# Tuning a minibinder against a bacterial multidrug resistance operon repressor

A helical tyrosine stands out on this face of the bacterial multidrug resistance operon repressor, our target. Side chains from helices 1 and 2 of an 83-residue minibinder gather around its ring. All structures and binding outcomes here come from computation, not measurement.

Target sequence: MNMVKKTESQAEKVRKGSTGWMFKILCTSLDAEMSRELKHLGLNLGQFAVLMTLSEAEGLTQSEIGKKITMPGYATTRTIDALEEKRFVERRKDDRSRRSHRIYLTEQSRRIVPQLFTIIGKVNEHLLSTLSPKEQKDLVKILTKLVLSRTE

Starting binder: GMTYEDEIQYYKNWYQNELKELASLIAYAKMMHLKHKTDTTEKSEDEKDEQEWYTDLYKEYYKQAIKDYIEKAKQYKAFLASV

Predicted starting complex, target first:
Amino acid sequence: MNMVKKTESQAEKVRKGSTGWMFKILCTSLDAEMSRELKHLGLNLGQFAVLMTLSEAEGLTQSEIGKKITMPGYATTRTIDALEEKRFVERRKDDRSRRSHRIYLTEQSRRIVPQLFTIIGKVNEHLLSTLSPKEQKDLVKILTKLVLSRTE
Amino acid sequence: GMTYEDEIQYYKNWYQNELKELASLIAYAKMMHLKHKTDTTEKSEDEKDEQEWYTDLYKEYYKQAIKDYIEKAKQYKAFLASV
């Protein structure tokens, strides 16, 4: 028996058995499939996240958007710059501050949002496809409980 | 299946992709900073204020992206030493 098998670290064993690691693997798979689908619309994951955030609430600042999607300011700015160049969003000066802009969807981006919902549905269905209908229902219930505990 | 070697390769790829993205963001922020800083087109007072705002914004973002790159590179080096 070689040393690698006999000396599997405590860190390795914890990592392999952790729900955190399992979530990371599933999220990576989800992101990869999502990216492939979004490519057909000329979008990346960051652009998708910004558009979805704005579809729930327009008029957010770049800082507010970055906070909601956990994206640093420099990445958020480049993402919004690209969306603005595509005319999917527009920047408007904030009434209360010249050094702040609020971000709005254009009519062009509103027309693309239904396709984003379709992609989300397709990717989610594929992610869960190996589970029975009961397992899918139970999983969503458990995930909802966990998600709600982390939001207000 | 998920082996120890697969898991290590997953994290190596993740770090490498993060560093590539940060490098791209550094380059973008620097380019946009210089673009606004060196723009000599004739402007209204409101447009001059906006130019200054973007110049300062991208300067700060350029600095922050470099700091984040350095920190991520340190984390990657520590990860490689731990495996």
């Amino acid at each position: 028996m070689n040393m690698v098998k006999k000396t599997e670290s405590q860190a390795e064993k914890v990592r392999k058995g952790s729900t955190g690691w399992m979530f990371k693997i599933l999220c990576t798979s989800l992101d990869a499939e999502m990216s492939r689908e979004l490519k057909h619309l000329g979008l990346n994951l960051g652009q998708f996240a910004v558009l979805m955030t704005l579809s729930e609430a327009e008029g957010l600042t770049q800082s507010e958007i970055g906070k909601k999607i956990t994206m640093p300011g420099y990445a958020t700015t480049r993402t919004i710059d690209a969306l603005e160049e595509k005319r999917f969003v527009e920047r408007r000066k904030d009434d209360r501050s010249r050094r702040s802009h609020r971000i709005y969807l254009t009519e062009q981006s509103r027309r693309i949002v239904p396709q984003l919902f379709t992609i989300i549905g397709k990717v989610n269905e594929h992610l869960l496809s190996t589970l029975s209908p009961k397992e899918q229902k139970d999983l969503v219930k458990i995930l909802t409980k966990l998600v709600l505990s982390r939001t207000e | 299946g998920m082996t120890y070697e697969d898991e290590i390769q997953y994290y190596k790829n993740w770090y490498q992709n993060e560093l590539k993205e940060l490098a791209s963001l550094i380059a973008y922020a620097k380019m946009m900073h210089l673009k606004h800083k060196t723009d000599t087109t004739e402007k209204s007072e409101d447009e001059k204020d906006e130019q200054e705002w973007y110049t300062d914004l991208y300067k700060e973002y350029y600095k922050q992206a470099i700091k984040d790159y350095i920190e991520k590179a340190k984390q990657y080096k520590a990860f490689l030493a731990s495996v």

Each candidate is built on and compared with the running best, initially the starting binder. Substitutions are always in the binder and carry forward only where stated.

## W53Y

Problem: W53, in helix 2, lies against target R99 and H101 and hydrogen-bonds to the R99 backbone. What does tyrosine do here?

Solution: It is predicted to be neutral. Y53 keeps only the R99 packing, and binder D49 loses its salt bridge to target R98. A new hydrogen bond from binder Y54 to target H101 may compensate.

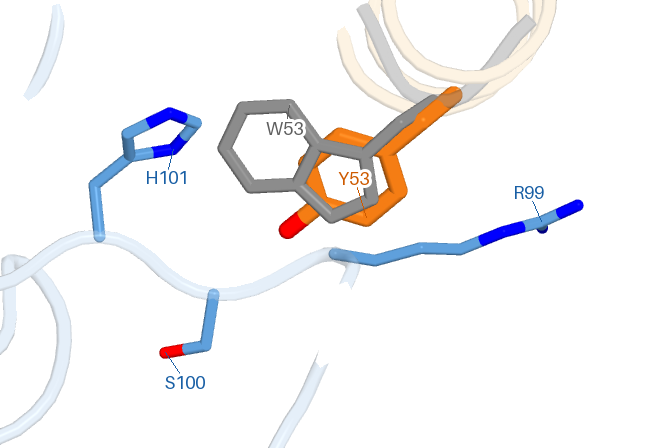
W53Y beside target R99, S100 and H101, with the old side chain gray, the new one orange and target residues blue. The close-ups each come from a single predicted structure, whose polar contacts are dashed; the text counts only contacts that most of the models share.

## Y4R+L25Y+A65L

Problem: In helix 1, Y4 grazes target E12 and R15, and L25 nestles against target Y74, A75 and R78. A65 meets Y74 from helix 2. How does this candidate fare?

Solution: It is expected to be a much weaker binder, with no reliable pose. Larger side chains may crowd target Y74, but no substitution is tested separately.

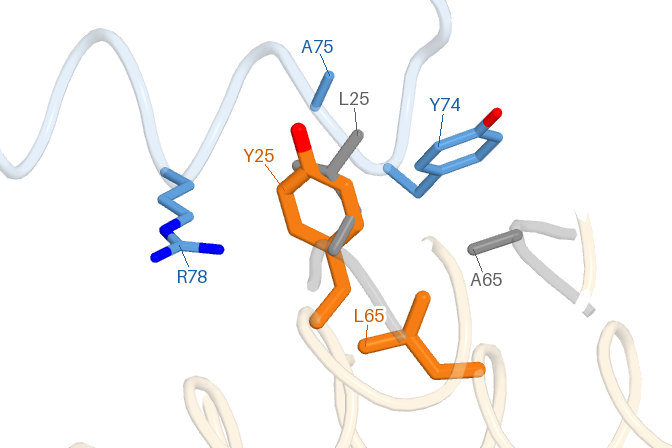
L25Y and A65L with target Y74, A75 and R78.

## M32I

Problem: M32, in helix 1, only brushes target D81. Does isoleucine make a difference?

Solution: The substitution is predicted to be deleterious. I32 makes no lasting target contact, so contacts explain little. Its β-branched side chain may suit the helix less well.

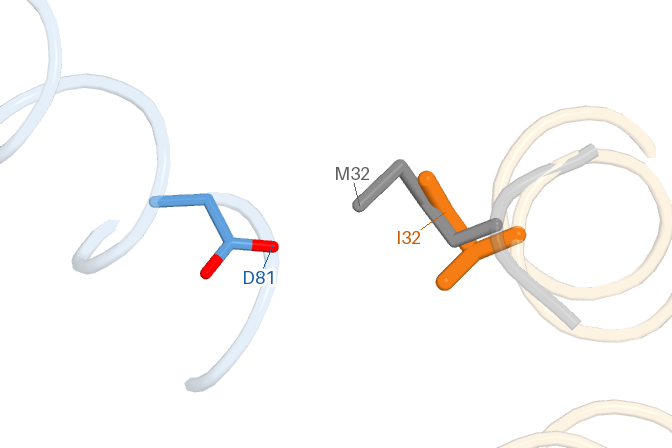
M32I near target D81.

## Y11F+S24Q+E50K

Problem: In helix 1, Y11 grazes target K24 and S24 hydrogen-bonds to target R78. E50, in helix 2, forms a salt bridge with target K93. What follows from replacing all three?

Solution: The set is predicted to destabilize the complex greatly, and the binder cannot be placed reliably. Repulsion between K50 and target K93 is plausible, though the other substitutions may contribute.

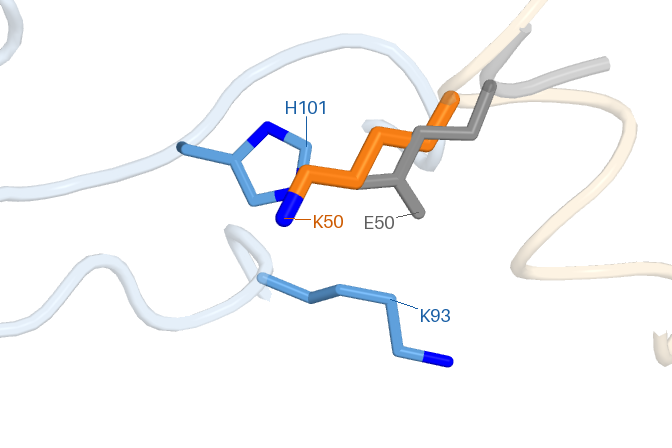
E50K with target K93 and H101.

## Y10W

Problem: Y10, in helix 1, rests on target W21 and T28 and hydrogen-bonds to T28. How does a larger ring compare?

Solution: Tryptophan is predicted to be tolerated, without gain. It keeps the hydrogen bond and packs against target W21 and K24, apparently an even trade.

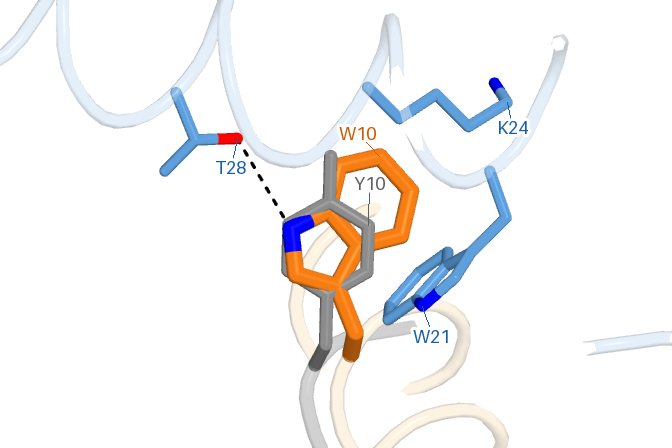
Y10W among target W21, K24 and T28.

## W53H

Problem: W53 contacts target R99, including its backbone, and H101. What happens with the smaller histidine?

Solution: The score is about level. H53 retains only the R99 packing. Binder Y54 gains a hydrogen bond to target H101, and binder Y58 replaces Y61 in bonding to target T77. A smaller ring against R99 seems sufficient.

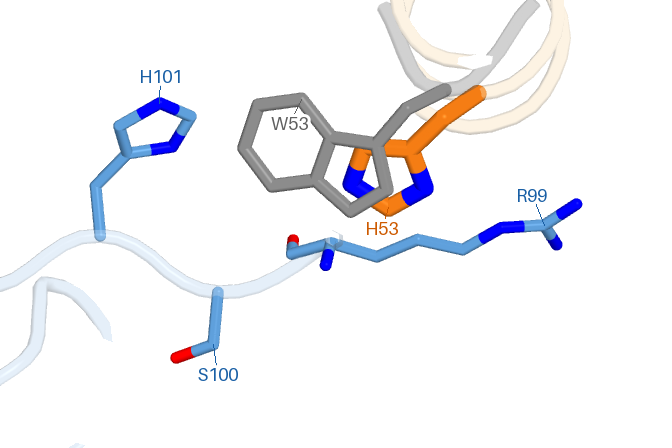
W53H beside target R99, S100 and H101.

## E21D

Problem: E21, in helix 1, forms a salt bridge with target R78. What does shortening the acid do?

Solution: This candidate is expected to be a weaker binder. D21 hardly reaches R78, although binder S24 gains a backbone hydrogen bond to it. The salt bridge probably needs glutamate's extra methylene.

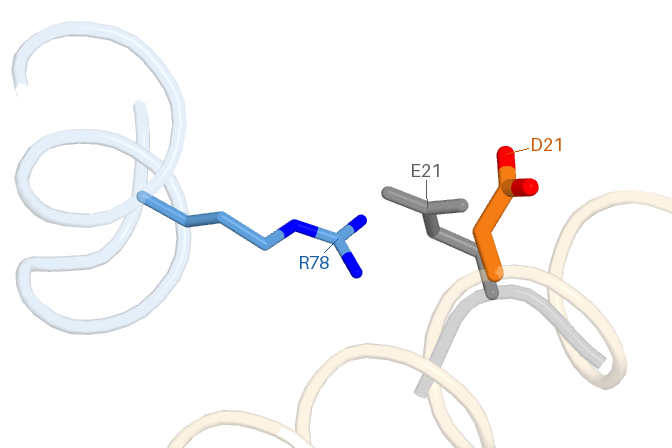
E21D with target R78.

## Y28W

Problem: Y28, in helix 1, lies against target R78 and D81 and hydrogen-bonds to D81. How does tryptophan fare?

Solution: It is inferior by the score. W28 packs against target Y74, T77 and R78 but lacks the D81 bond, suggesting that the tyrosine hydroxyl matters. Elsewhere, binder S24 gains a backbone hydrogen bond to R78, and binder D49 loses its bridge to target R98.

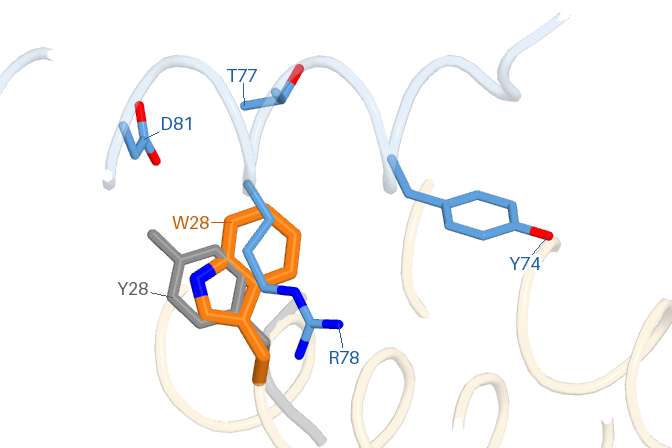
Y28W with target Y74, T77, R78 and D81.

## Y11W

Problem: Y11 makes only glancing contact with target K24. What does enlarging it do?

Solution: The effect is predicted to be neutral. W11 settles against target W21 and K24, but extra packing here seems to add little.

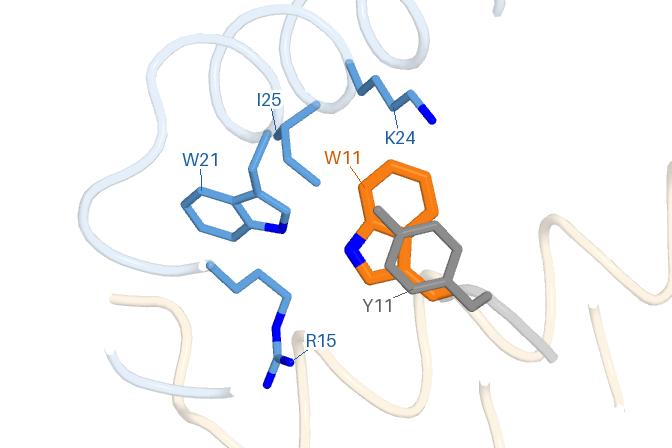
Y11W near target R15, W21, K24 and I25.

## Y54W

Problem: Y54, in helix 2, skims target R91 and H101. How does tryptophan compare?

Solution: Y54W is predicted to be beneficial and enters the running best. W54 packs against R91, probably because the broader indole better reaches the arginine, a common partner for aromatic rings.

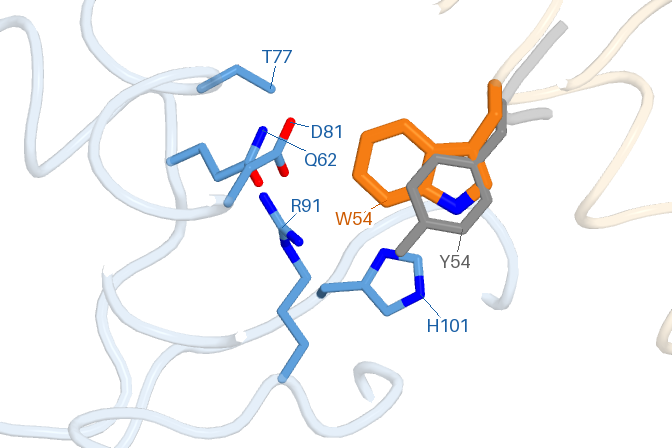
Y54W with target Q62, T77, D81, R91 and H101.

## A29D+M32K+W54Y

Problem: In helix 1, A29 has no persistent target contact and M32 brushes target D81. W54 rests on target R91. What is the combined effect?

Solution: The combination is predicted to be severely damaging and yields no dependable pose. Reverting W54 presumably surrenders its gain, and the new charges may disturb helix 1, but their shares cannot be separated.

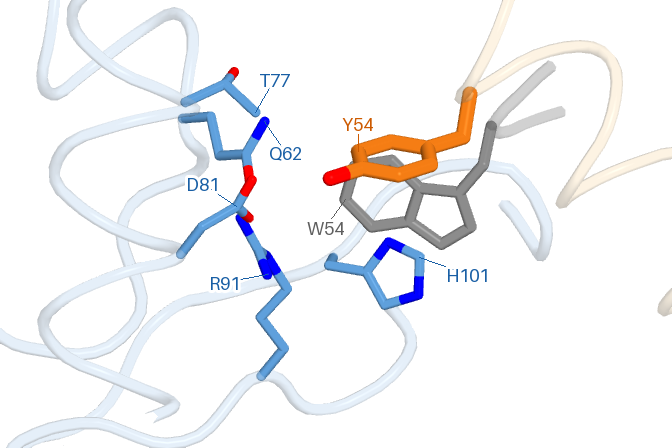
W54Y laid onto the earlier design's pose, near target R91 and H101.

## E50L

Problem: In the running best, E50 pairs with target K93 and hydrogen-bonds to target H101. What does a nonpolar side chain do?

Solution: A far weaker binder is expected. L50 packs against H101 but makes neither polar interaction. This single substitution suggests that the carboxylate is important beside K93.

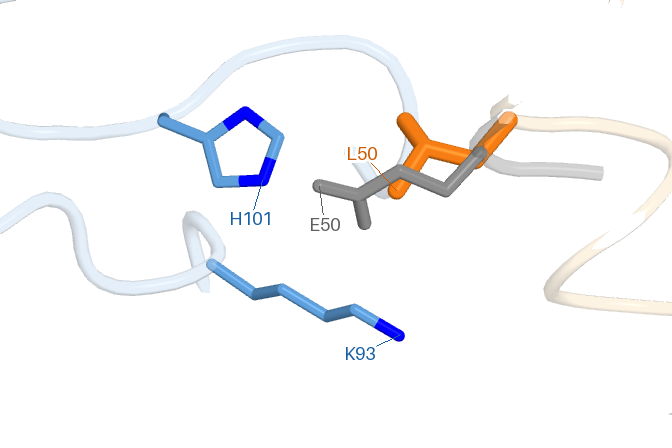
E50L with target K93 and H101.

## D49E

Problem: D49, in helix 2, now only grazes target R99. Does a longer acid change anything?

Solution: Glutamate is predicted to be neutral and is not kept. It too only grazes R99, so the added length apparently buys nothing.

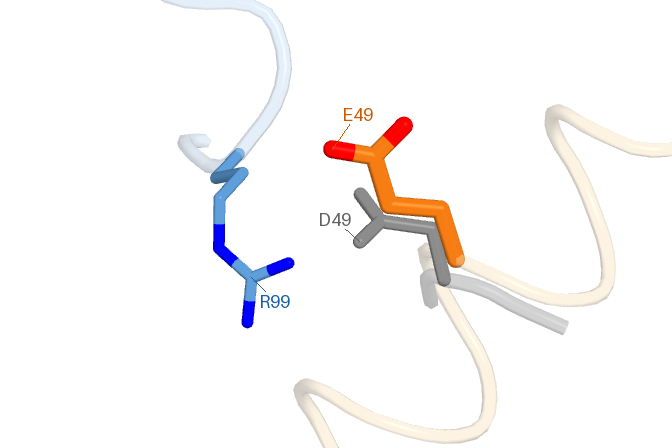
D49E near target R99.

## Y61H

Problem: Y61, in helix 2, sits against target G73, Y74 and T77 and hydrogen-bonds to T77. How does histidine fare?

Solution: Y61H is predicted to stabilize the complex and joins Y54W in the running best. H61 preserves those contacts and adds a hydrogen bond to the G73 backbone. The compact polar ring may fit better, though that bond does not persist through later changes.

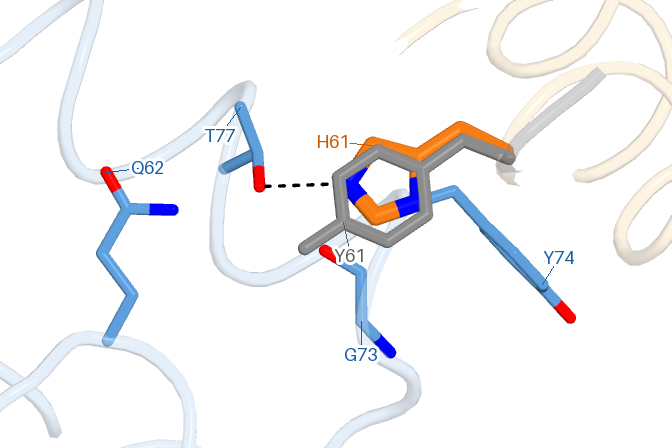
Y61H with target Q62, G73, Y74 and T77.

## M2L+D49E+W53Y

Problem: M2, in the N-terminal loop, touches target W21 and I25 and makes a backbone hydrogen bond to target R15. D49 grazes target R99, while W53 packs against R99 and bonds to its backbone. How does the trio compare?

Solution: It is superior by the score, and all three substitutions carry forward. L2 touches only I25, E49 has no lasting contact, and Y53 lies against target R99 and H101. Binder W54 gains packing with H101, and binder D56 a salt bridge with R99. These neighboring adjustments may explain the gain, but no single substitution can be credited.

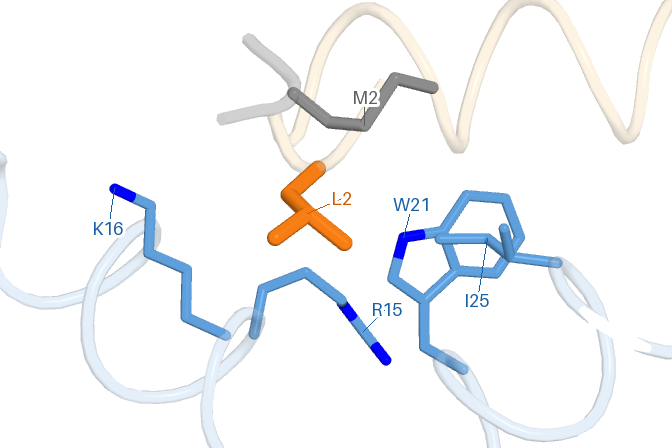
M2L near target R15, K16, W21 and I25.

## Y53W

Problem: Y53 now rests on target R99 and H101. What does restoring tryptophan do?

Solution: The reversal is predicted to be neutral, so Y53 stays. W53 keeps the packing and regains the R99 backbone bond, while the new contacts of binder W54 and D56 disappear. These effects may cancel.

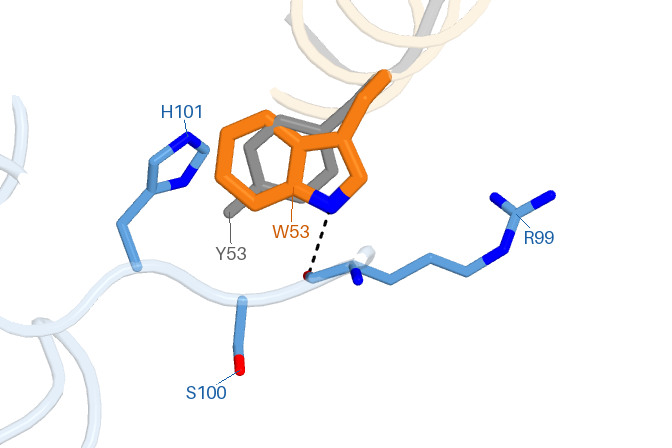
Y53W beside target R99, S100 and H101.

## S24E

Problem: S24 hydrogen-bonds to target R78. What happens when an acid takes its place?

Solution: Binding is expected to stay about the same. E24 scarcely contacts R78, though general charge attraction may offset the lost bond.

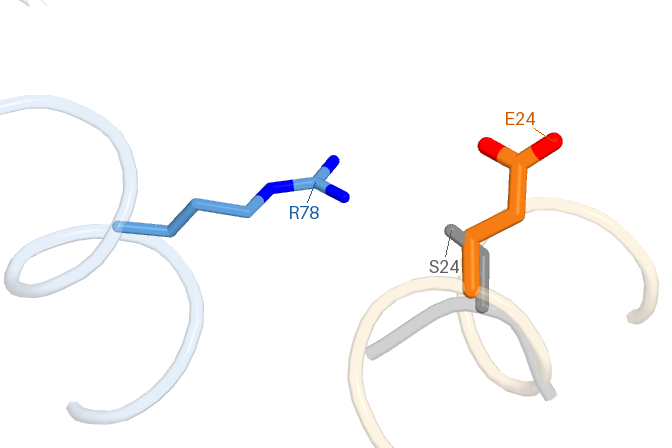
S24E with target R78.

## L22K+E50R+D68N

Problem: L22 in helix 1 and D68 in helix 2 lie against target Y74, with D68 also hydrogen-bonding to it. E50 engages target K93 and H101. How does this candidate fare?

Solution: It is far inferior by the score, with no trustworthy pose. R50 may repel K93, and the other substitutions may unsettle the surroundings of Y74. Their effects remain entangled.

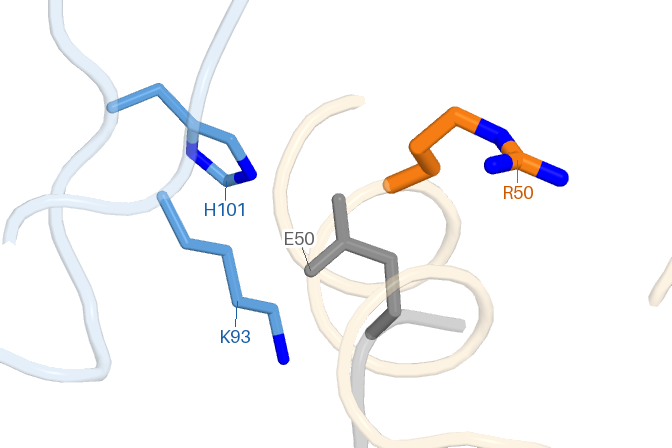
E50R laid onto the earlier design's pose, with target K93 and H101.

## D46P

Problem: D46, in helix 2, lightly touches target K93. What does proline do here?

Solution: It is predicted to be tolerated, leaving the running best unchanged. P46 has no stable target contact. Proline often disrupts helices, but this position may lie early enough in the helix to accept it.

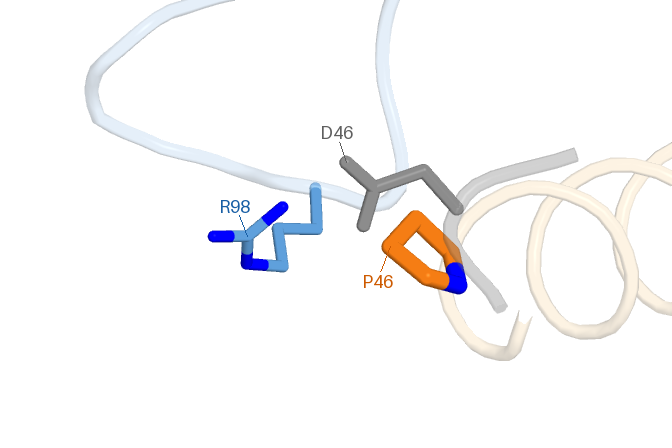
D46P near target R98.

## What the predictions favor

The overall best carries M2L+D49E+W53Y+Y54W+Y61H and is expected to be a much stronger binder than the start, with a confidently modelled interface.

Final binder: GLTYEDEIQYYKNWYQNELKELASLIAYAKMMHLKHKTDTTEKSEDEKEEQEYWTDLYKEHYKQAIKDYIEKAKQYKAFLASV

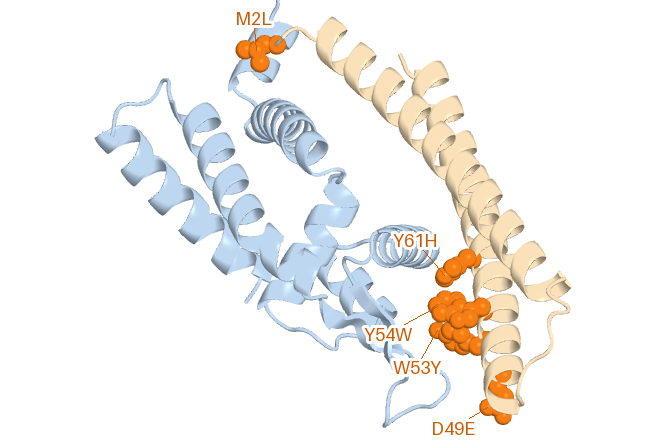
The whole final complex, with the target pale blue, the binder pale orange and side chains that differ from the start as orange spheres.

Around target Y74, the predictions favor a close fit: nonpolar binder L22 and L25, small A65, hydrogen-bonding D68, and histidine over tyrosine at 61. Only position 61 is tested alone. Along the same target helix, R78 favors the reach of glutamate at binder position 21, and D81 appears to favor the tyrosine hydroxyl at 28.

At the target's basic patch of R91, K93 and R99, the predictions favor glutamate at binder position 50 and tryptophan at 54. Position 53 accepts tryptophan, tyrosine or histidine. Near target W21, larger rings at binder positions 10 and 11 offer no computed advantage.

The predictions argue against removing the acid at binder position 50, shortening E21, enlarging Y28 to tryptophan or placing isoleucine at 32. Bulk at 25 and 65 and new charges at 22, 29 and 32 also warrant caution, although that evidence comes only from combined substitutions.